# Designing a nanobody against a YezG family immunity protein

The target is a Xanthomonas immunity protein of the YezG family, possibly a single domain of it.

Target sequence: MKSDNEIYNEIASILVDAAPADAEKLKINAEMKHGDDHCKSVYYYENKDGHEDWFIPNGKDINEKIMDLLIDLRRYFRLNNLFKDGSPWVAISMVIDINKSKVYSDFFYE

Starting nanobody, numbered sequentially along the chain: QVQLQESGGGLVQAGGSLRLSCAASGNILSLGTVGWYRQAPGKEREFVAAIYLLGSTEYADSVKGRFTISRDNAKNTVYLQMNSLKPEDTAVYYCASYRTGYWGQGTQVTVSS

Backbone model:
Amino acid sequence: MKSDNEIYNEIASILVDAAPADAEKLKINAEMKHGDDHCKSVYYYENKDGHEDWFIPNGKDINEKIMDLLIDLRRYFRLNNLFKDGSPWVAISMVIDINKSKVYSDFFYE
Amino acid sequence: QVQLQESGGGLVQAGGSLRLSCAASGNILSLGTVGWYRQAPGKEREFVAAIYLLGSTEYADSVKGRFTISRDNAKNTVYLQMNSLKPEDTAVYYCASYRTGYWGQGTQVTVSS
């Protein structure tokens, strides 16, 4: 089973490879609800001049690949008892700082 | 536009070592995942190794334990350390940026018996 860090790294690599060429930071907001059959993702980038905009990832099945990884991440949380109050998070926000090679995540509960 | 240039190829005896370099003309991190591929005469190009943005690595089964990919961010360079070389490692080696789709020109590695 993949660790949480392996899942974060995989998501980051997919998004960086699919993002606008001048992007220096990326953000994903993904809403999943409670099941494993729904994921609404919105992607944003910021360039070196501070310009921020949304984008559609360039590549095949990016939304599906991200959804599968987020399902795996939620399984990791379940198996390791990491949910607040035992209830799964329903959304995640991730920020990828390309120039610092760093990923930051926040989880959202109902 | 960031460009890639391979170097370090050459002729080496079986069991020997070589270190290939893939130098970027700009910030190597802006290239996303960087991979090494190789192509022997009459064969399809095949995956060798990759280094991801956060530093994790992946290897083809045929090179695991013998080859090591690494990245020096300050020098904007990705390396492929090739140890315990075999004649079947003979090929032109290319580095490529997954984010841009650009390839280097390739460097020849020839491993003699």

All structures and outcomes here are model predictions, so experiments might show something different.

## 1. L31K and L53I

The starting binder, our first baseline, has no reliable pose, so CDR1 residue L31 and CDR2 residue L53 have no known partners. How would binding shift with L31K and L53I together?

Result: It would likely weaken. The candidate also lacks a dependable pose, so neither mutation can be singled out. Both are dropped.

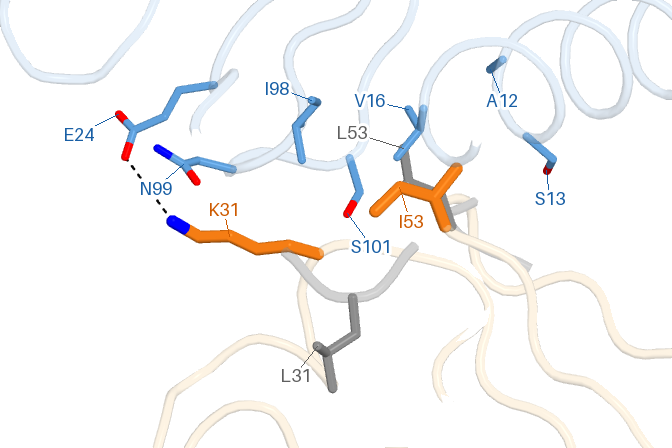
L31K and L53I near target V16, I98 and S101, with old side chains gray, new ones orange and target residues blue. Dashes in these pictures mark polar contacts in a single prediction; only those that persist from model to model count as bonds in the text.

## 2. R99Y

Binder R99, in CDR3, has no assignable contacts either. Is the R99Y candidate better, worse or the same as the baseline?

Result: Worse, by prediction. Trading a flexible, charged side chain for an aromatic ring leaves the pose unresolved, with no contacts to explain the decline. R99 stays.

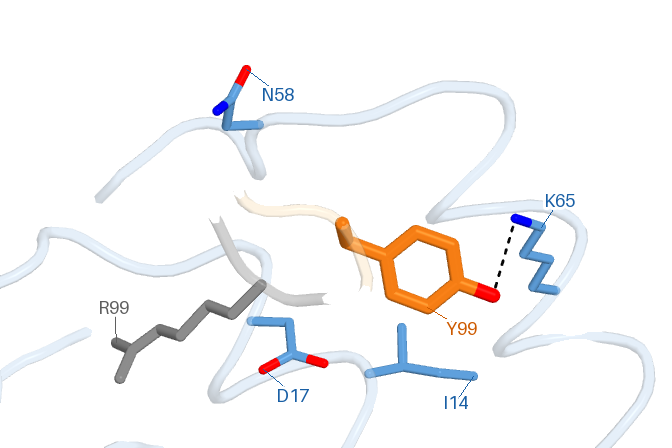
R99Y near target I14 and D17, with the old binder overlaid on the new pose.

## 3. S30L

Binder S30 is a small polar CDR1 residue, also without a known partner. Is S30L likely to strengthen binding?

Result: Yes, likely. A credible pose emerges, with L30 resting against target I98. Leucine probably supplies a hydrophobic anchor that serine cannot. S30L enters the baseline.

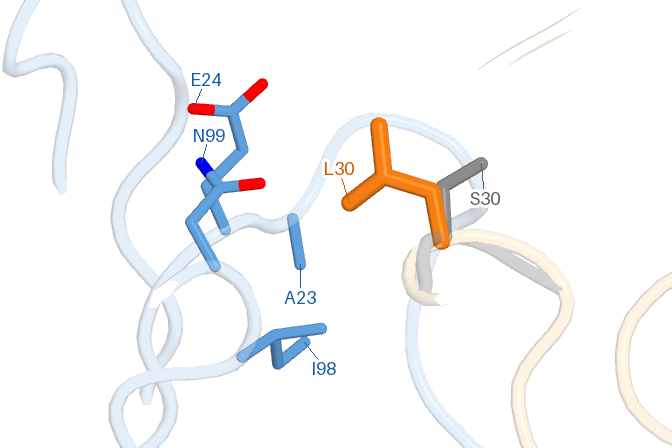
S30L beside target E24, I98 and N99.

## 4. Y98K and R99K

In CDR3, binder Y98 lies against target D17. Binder R99 touches target V16, D17 and A21 and hydrogen-bonds to the backbone of V16, P20 and A23. Would you expect Y98K with R99K to help the binder engage?

Result: Yes, the pair should help. K98 still meets target D17, while K99 touches A21 and bonds to the backbone of A21 and A23. Binder L53 also gains contact with target S101. Lysine may suit both the acidic D17 and the loop's backbone carbonyls, but this candidate cannot apportion the credit. Both mutations are kept.

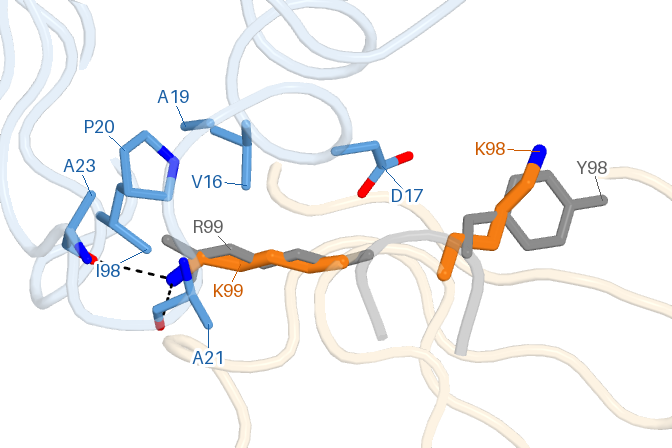
Y98K and R99K beside target D17, A21 and A23.

## 5. L53W

Binder L53, in CDR2, leans on target I98 and S101. Is L53W a good or bad idea for binding?

Result: A good idea, as predicted affinity rises. W53 contacts target A12, V16, I96, I98, S101 and V103 and hydrogen-bonds to the I98 backbone. Its broad ring seems to fill a mostly hydrophobic patch between helix and strands.

Binder T100 gains contact with target A21, while binder L29 leaves target S101 and binder Y52 leaves target S13. W53 is carried forward.

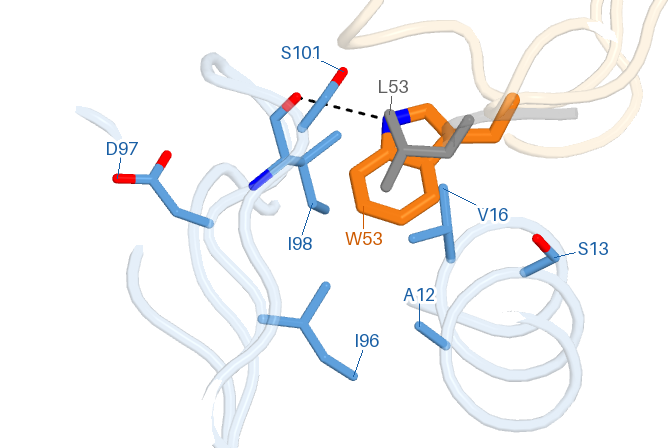
L53W among target A12, V16, I96 and I98.

## 6. N27H

Binder N27, in CDR1, hydrogen-bonds to both the side chain and the backbone of target N99. How would binding shift with N27H?

Result: It would likely weaken sharply, and the pose becomes uncertain. Histidine can form hydrogen bonds too, but its ring may fit poorly here or disturb the loop's shape. N27 stays.

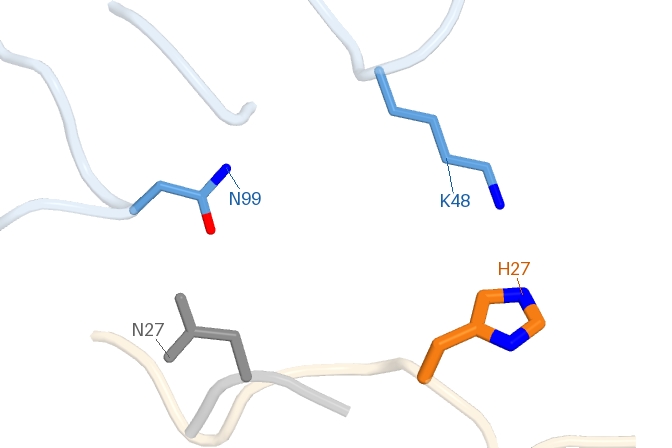
N27H near target K48 and N99, with the candidate overlaid on the baseline pose.

## 7. Y52L

Binder Y52, in CDR2, now has no consistent contact with the target. Is the Y52L candidate better, worse or the same?

Result: Better, by prediction. L52 only grazes target S13, which hardly explains the gain. Perhaps a smaller side chain lets the loop settle around neighboring W53. L52 joins the baseline.

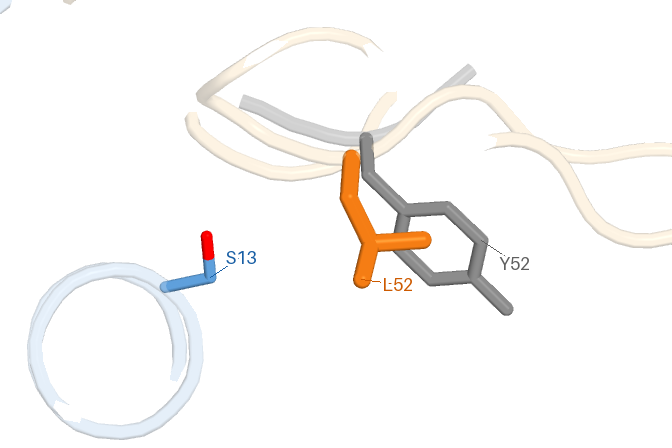
Y52L beside target S13.

## 8. K99R

Binder K99 touches target V16 and A21 and bonds to the backbone of A21 and A23. Is restoring arginine with K99R likely to strengthen binding?

Result: No, it probably weakens binding greatly. R99 bonds to the backbone of target V16, P20 and A23 and touches V16, D17 and A21, and binder W53 reaches target S13. However, binder N27 loses its bond to the target N99 backbone, and binder T100 leaves target A21.

The charge is unchanged, so arginine's bulkier tip may be displacing the binder. K99 stays.

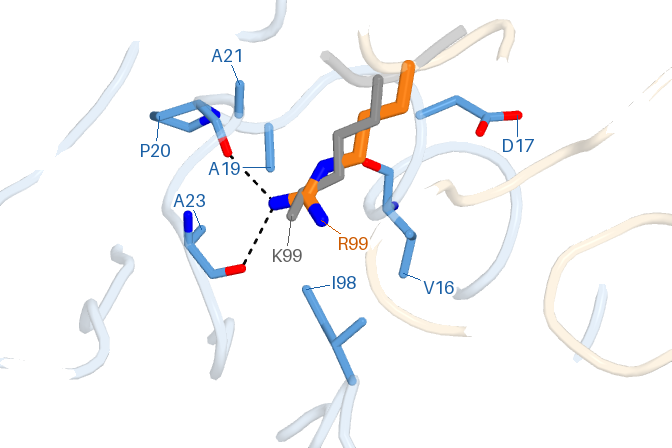
K99R beside target V16, P20, A21 and A23.

## 9. W53M

Binder W53 spans target A12, V16, I96, D97, I98, S101 and V103 and bonds to the I98 backbone. Would you expect W53M to help?

Result: No, it should badly hinder engagement. M53 reaches only target V16 and I98 and makes no hydrogen bond. Binder L52 gains contact with target S13, but binder N27's bond to the target N99 backbone and binder T100's contact with target A21 disappear.

Like leucine, methionine is hydrophobic yet lacks the indole's breadth and NH donor, which this patch apparently rewards. W53 stays.

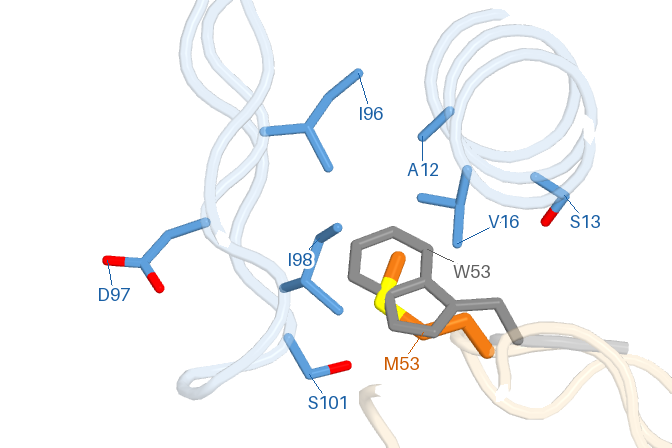
W53M among target A12, V16, I96 and I98.

## 10. N27I

Binder N27 still makes its hydrogen bonds to target N99. Is N27I a good or bad idea?

Result: A bad idea, as predicted binding drops steeply and no trustworthy pose remains. Isoleucine branches close to the backbone and, like histidine, may not suit the shape CDR1 needs. It is discarded.

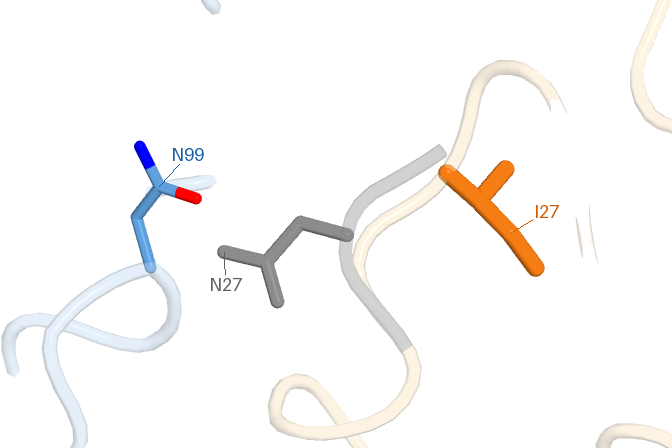
N27I near target N99, with the candidate overlaid on the baseline pose.

## 11. G32I

Binder G32, in CDR1, lightly brushes target V16 and D17. How would binding shift with G32I?

Result: It would likely weaken severely, with no clear pose. Glycine has no side chain, so isoleucine may collide with the target helix or forbid a backbone shape that glycine allows. G32 stays.

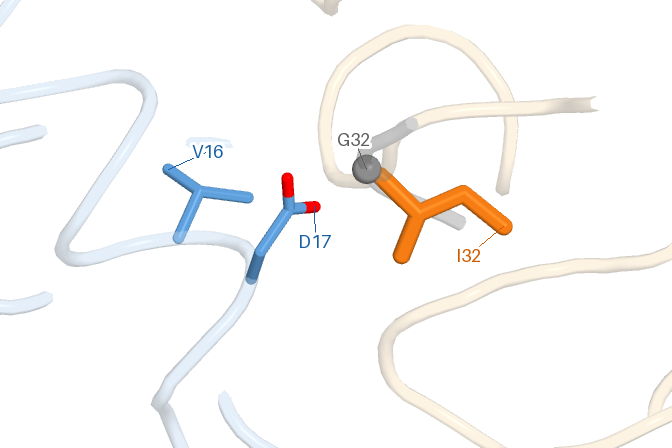
G32I near target V16 and D17, with the candidate overlaid on the baseline pose.

## 12. N27P

Proline's side chain cannot make the hydrogen bonds that binder N27 forms with target N99. Is the N27P candidate better, worse or the same?

Result: Better, by prediction. P27 makes only slight contact with target N99, while binder L29 now settles against that residue. The hydrogen bonds therefore appear dispensable. Proline restricts the backbone and may hold CDR1 in a useful shape that histidine and isoleucine do not support. P27 enters the baseline.

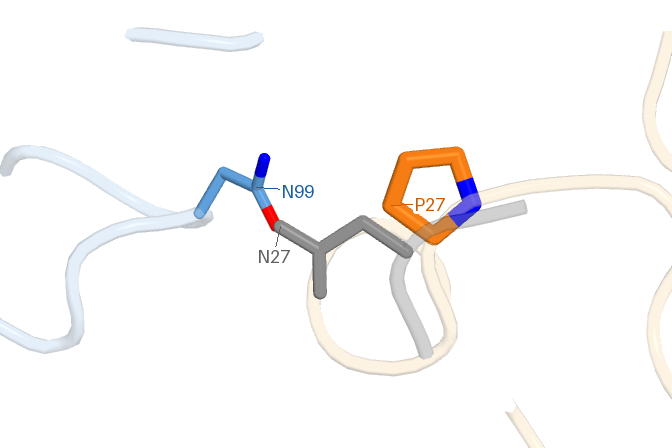
N27P beside target N99.

## 13. L29F

Binder L29, in CDR1, rests on target N99. Is L29F likely to strengthen binding?

Result: No, it probably weakens binding substantially, and the pose is no longer reliable. Both residues are hydrophobic, so the rigid, larger ring may simply be too much for the space. L29 stays.

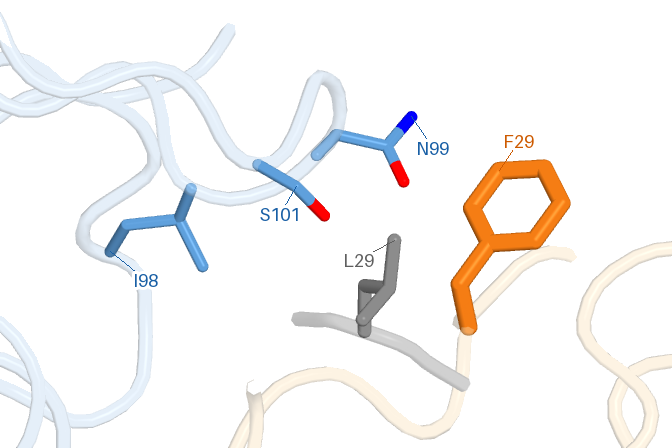
L29F near target I98, N99 and S101, with the candidate overlaid on the baseline pose.

## 14. T33N

Binder T33, in CDR1, hydrogen-bonds to target D17 through both its backbone and its side chain. Would you expect T33N to help?

Result: No, it should strongly hinder engagement. N33 touches target D17 and keeps a side-chain bond, but the backbone bond is gone. Threonine's short reach probably lets its hydroxyl and backbone NH meet the carboxylate together. T33 stays.

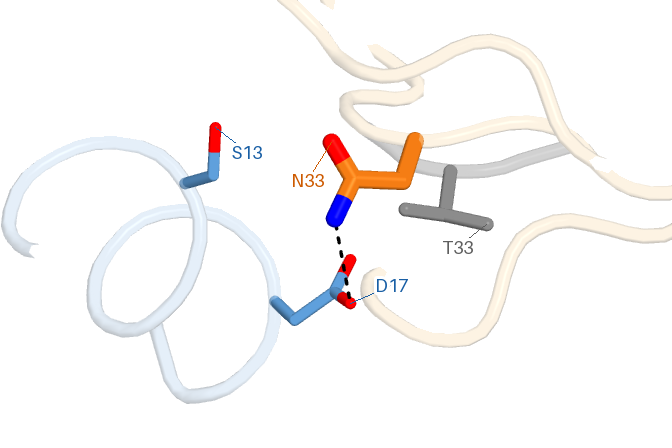
T33N beside target S13 and D17.

## 15. K99R with P27 in place

Binder K99 still touches target V16 and A21 and bonds to the A21 and A23 backbone. On this baseline, is K99R a good or bad idea?

Result: A bad idea, with another large fall in predicted binding. R99 bonds to the backbone of target V16, P20 and A23 and touches V16, D17, A21 and A23, while binder T100 again loses target A21. In both backgrounds, arginine's wider reach seems to come with a poorer fit to the loop. K99 stays.

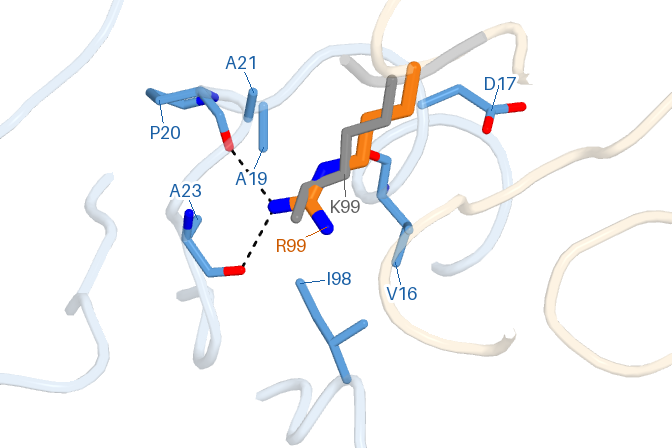
K99R beside target V16, D17, A21 and A23.

## 16. K98R

Binder K98, in CDR3, lies against target D17. How would binding shift with K98R?

Result: It would probably not shift appreciably. R98 only skims target D17 but preserves the positive charge near it, which may be enough. K98 stays.

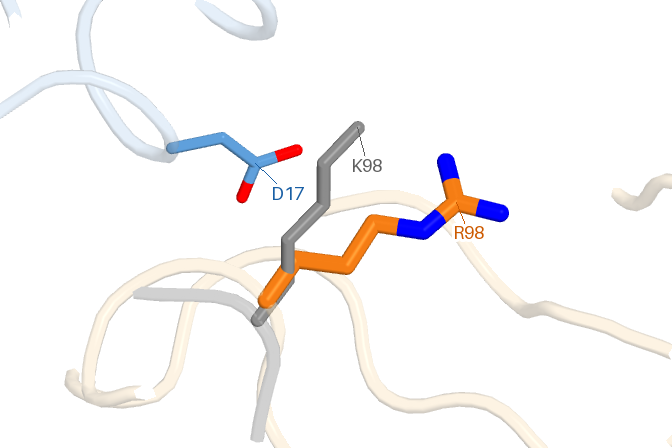
K98R beside target D17.

## 17. L54I

Binder L54, in CDR2, touches target N9 and S101. Is the L54I candidate better, worse or the same?

Result: About the same, by prediction. I54 keeps target N9 and loses S101, suggesting that the latter contact adds little. L54 stays.

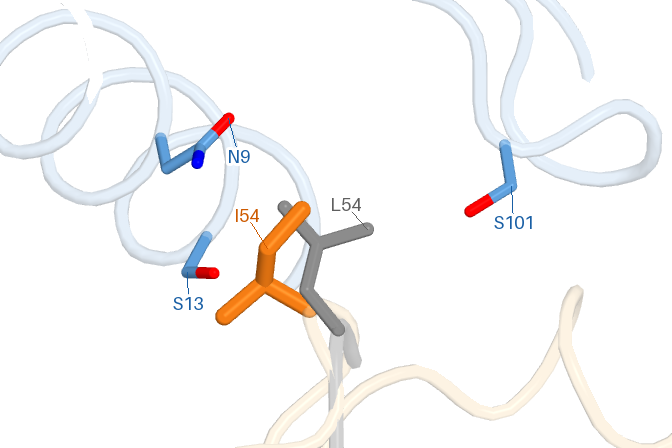
L54I near target N9, S13 and S101.

## 18. L54A

Binder L54 still sits against those two polar target residues, N9 and S101. Is L54A likely to strengthen binding?

Result: Yes, likely. A54 keeps contact with target N9, gives up S101 and hydrogen-bonds through its backbone to S13. Binder L52 also settles against target S13. Removing bulk, which isoleucine does not do, probably lets CDR2 approach the helix more closely. A54 is kept.

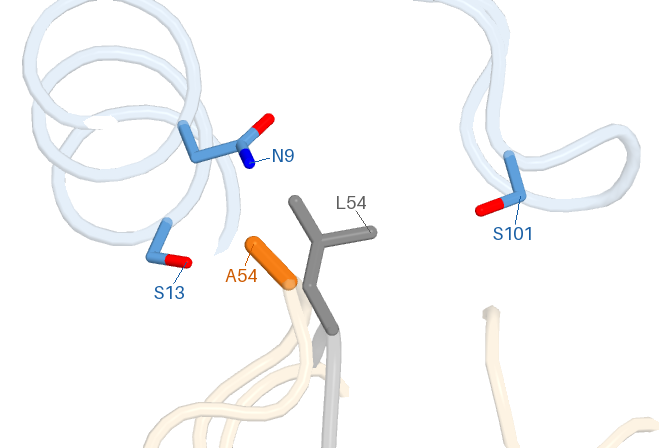
L54A near target N9, S13 and S101.

## The overall best design

Candidate 18 is the best design, combining N27P, S30L, Y52L, L53W, L54A, Y98K and R99K. Its interface is modelled with confidence, and its predicted binding is far better than the start's.

Final sequence: QVQLQESGGGLVQAGGSLRLSCAASGPILLLGTVGWYRQAPGKEREFVAAILWAGSTEYADSVKGRFTISRDNAKNTVYLQMNSLKPEDTAVYYCASKKTGYWGQGTQVTVSS

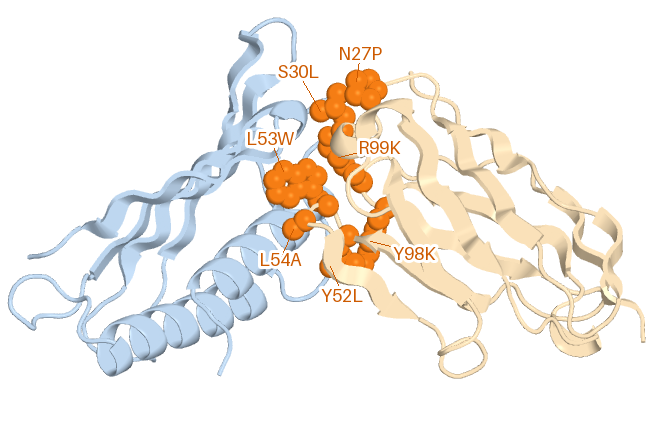
The final complex, with the target pale blue, the binder pale orange and side chains that differ from the start as orange spheres.

## What this target wants from a binder

The predictions favor a broad aromatic anchor at binder position 53. Tryptophan covers the patch around target A12, V16, I96, I98 and V103 and bonds to the I98 backbone. Beside it, the smaller L52 and A54 suit the helix carrying target N9 and S13.

In CDR1, they favor proline at 27 and leucines at 29 and 30, all against target N99, with L30 also reaching target E24 and I98. Position 32 does best left as glycine, and 33 as threonine, whose backbone and hydroxyl both engage target D17.

In CDR3, lysine and arginine do about equally well at 98, near target D17. Position 99 favors lysine, which bonds to the backbone of target A21 and A23 while binder T100 rests on A21.

The predictions argue against histidine or isoleucine at binder position 27, extra bulk at 29 or 32, asparagine at 33, a slimmer anchor at 53, and arginine at 99.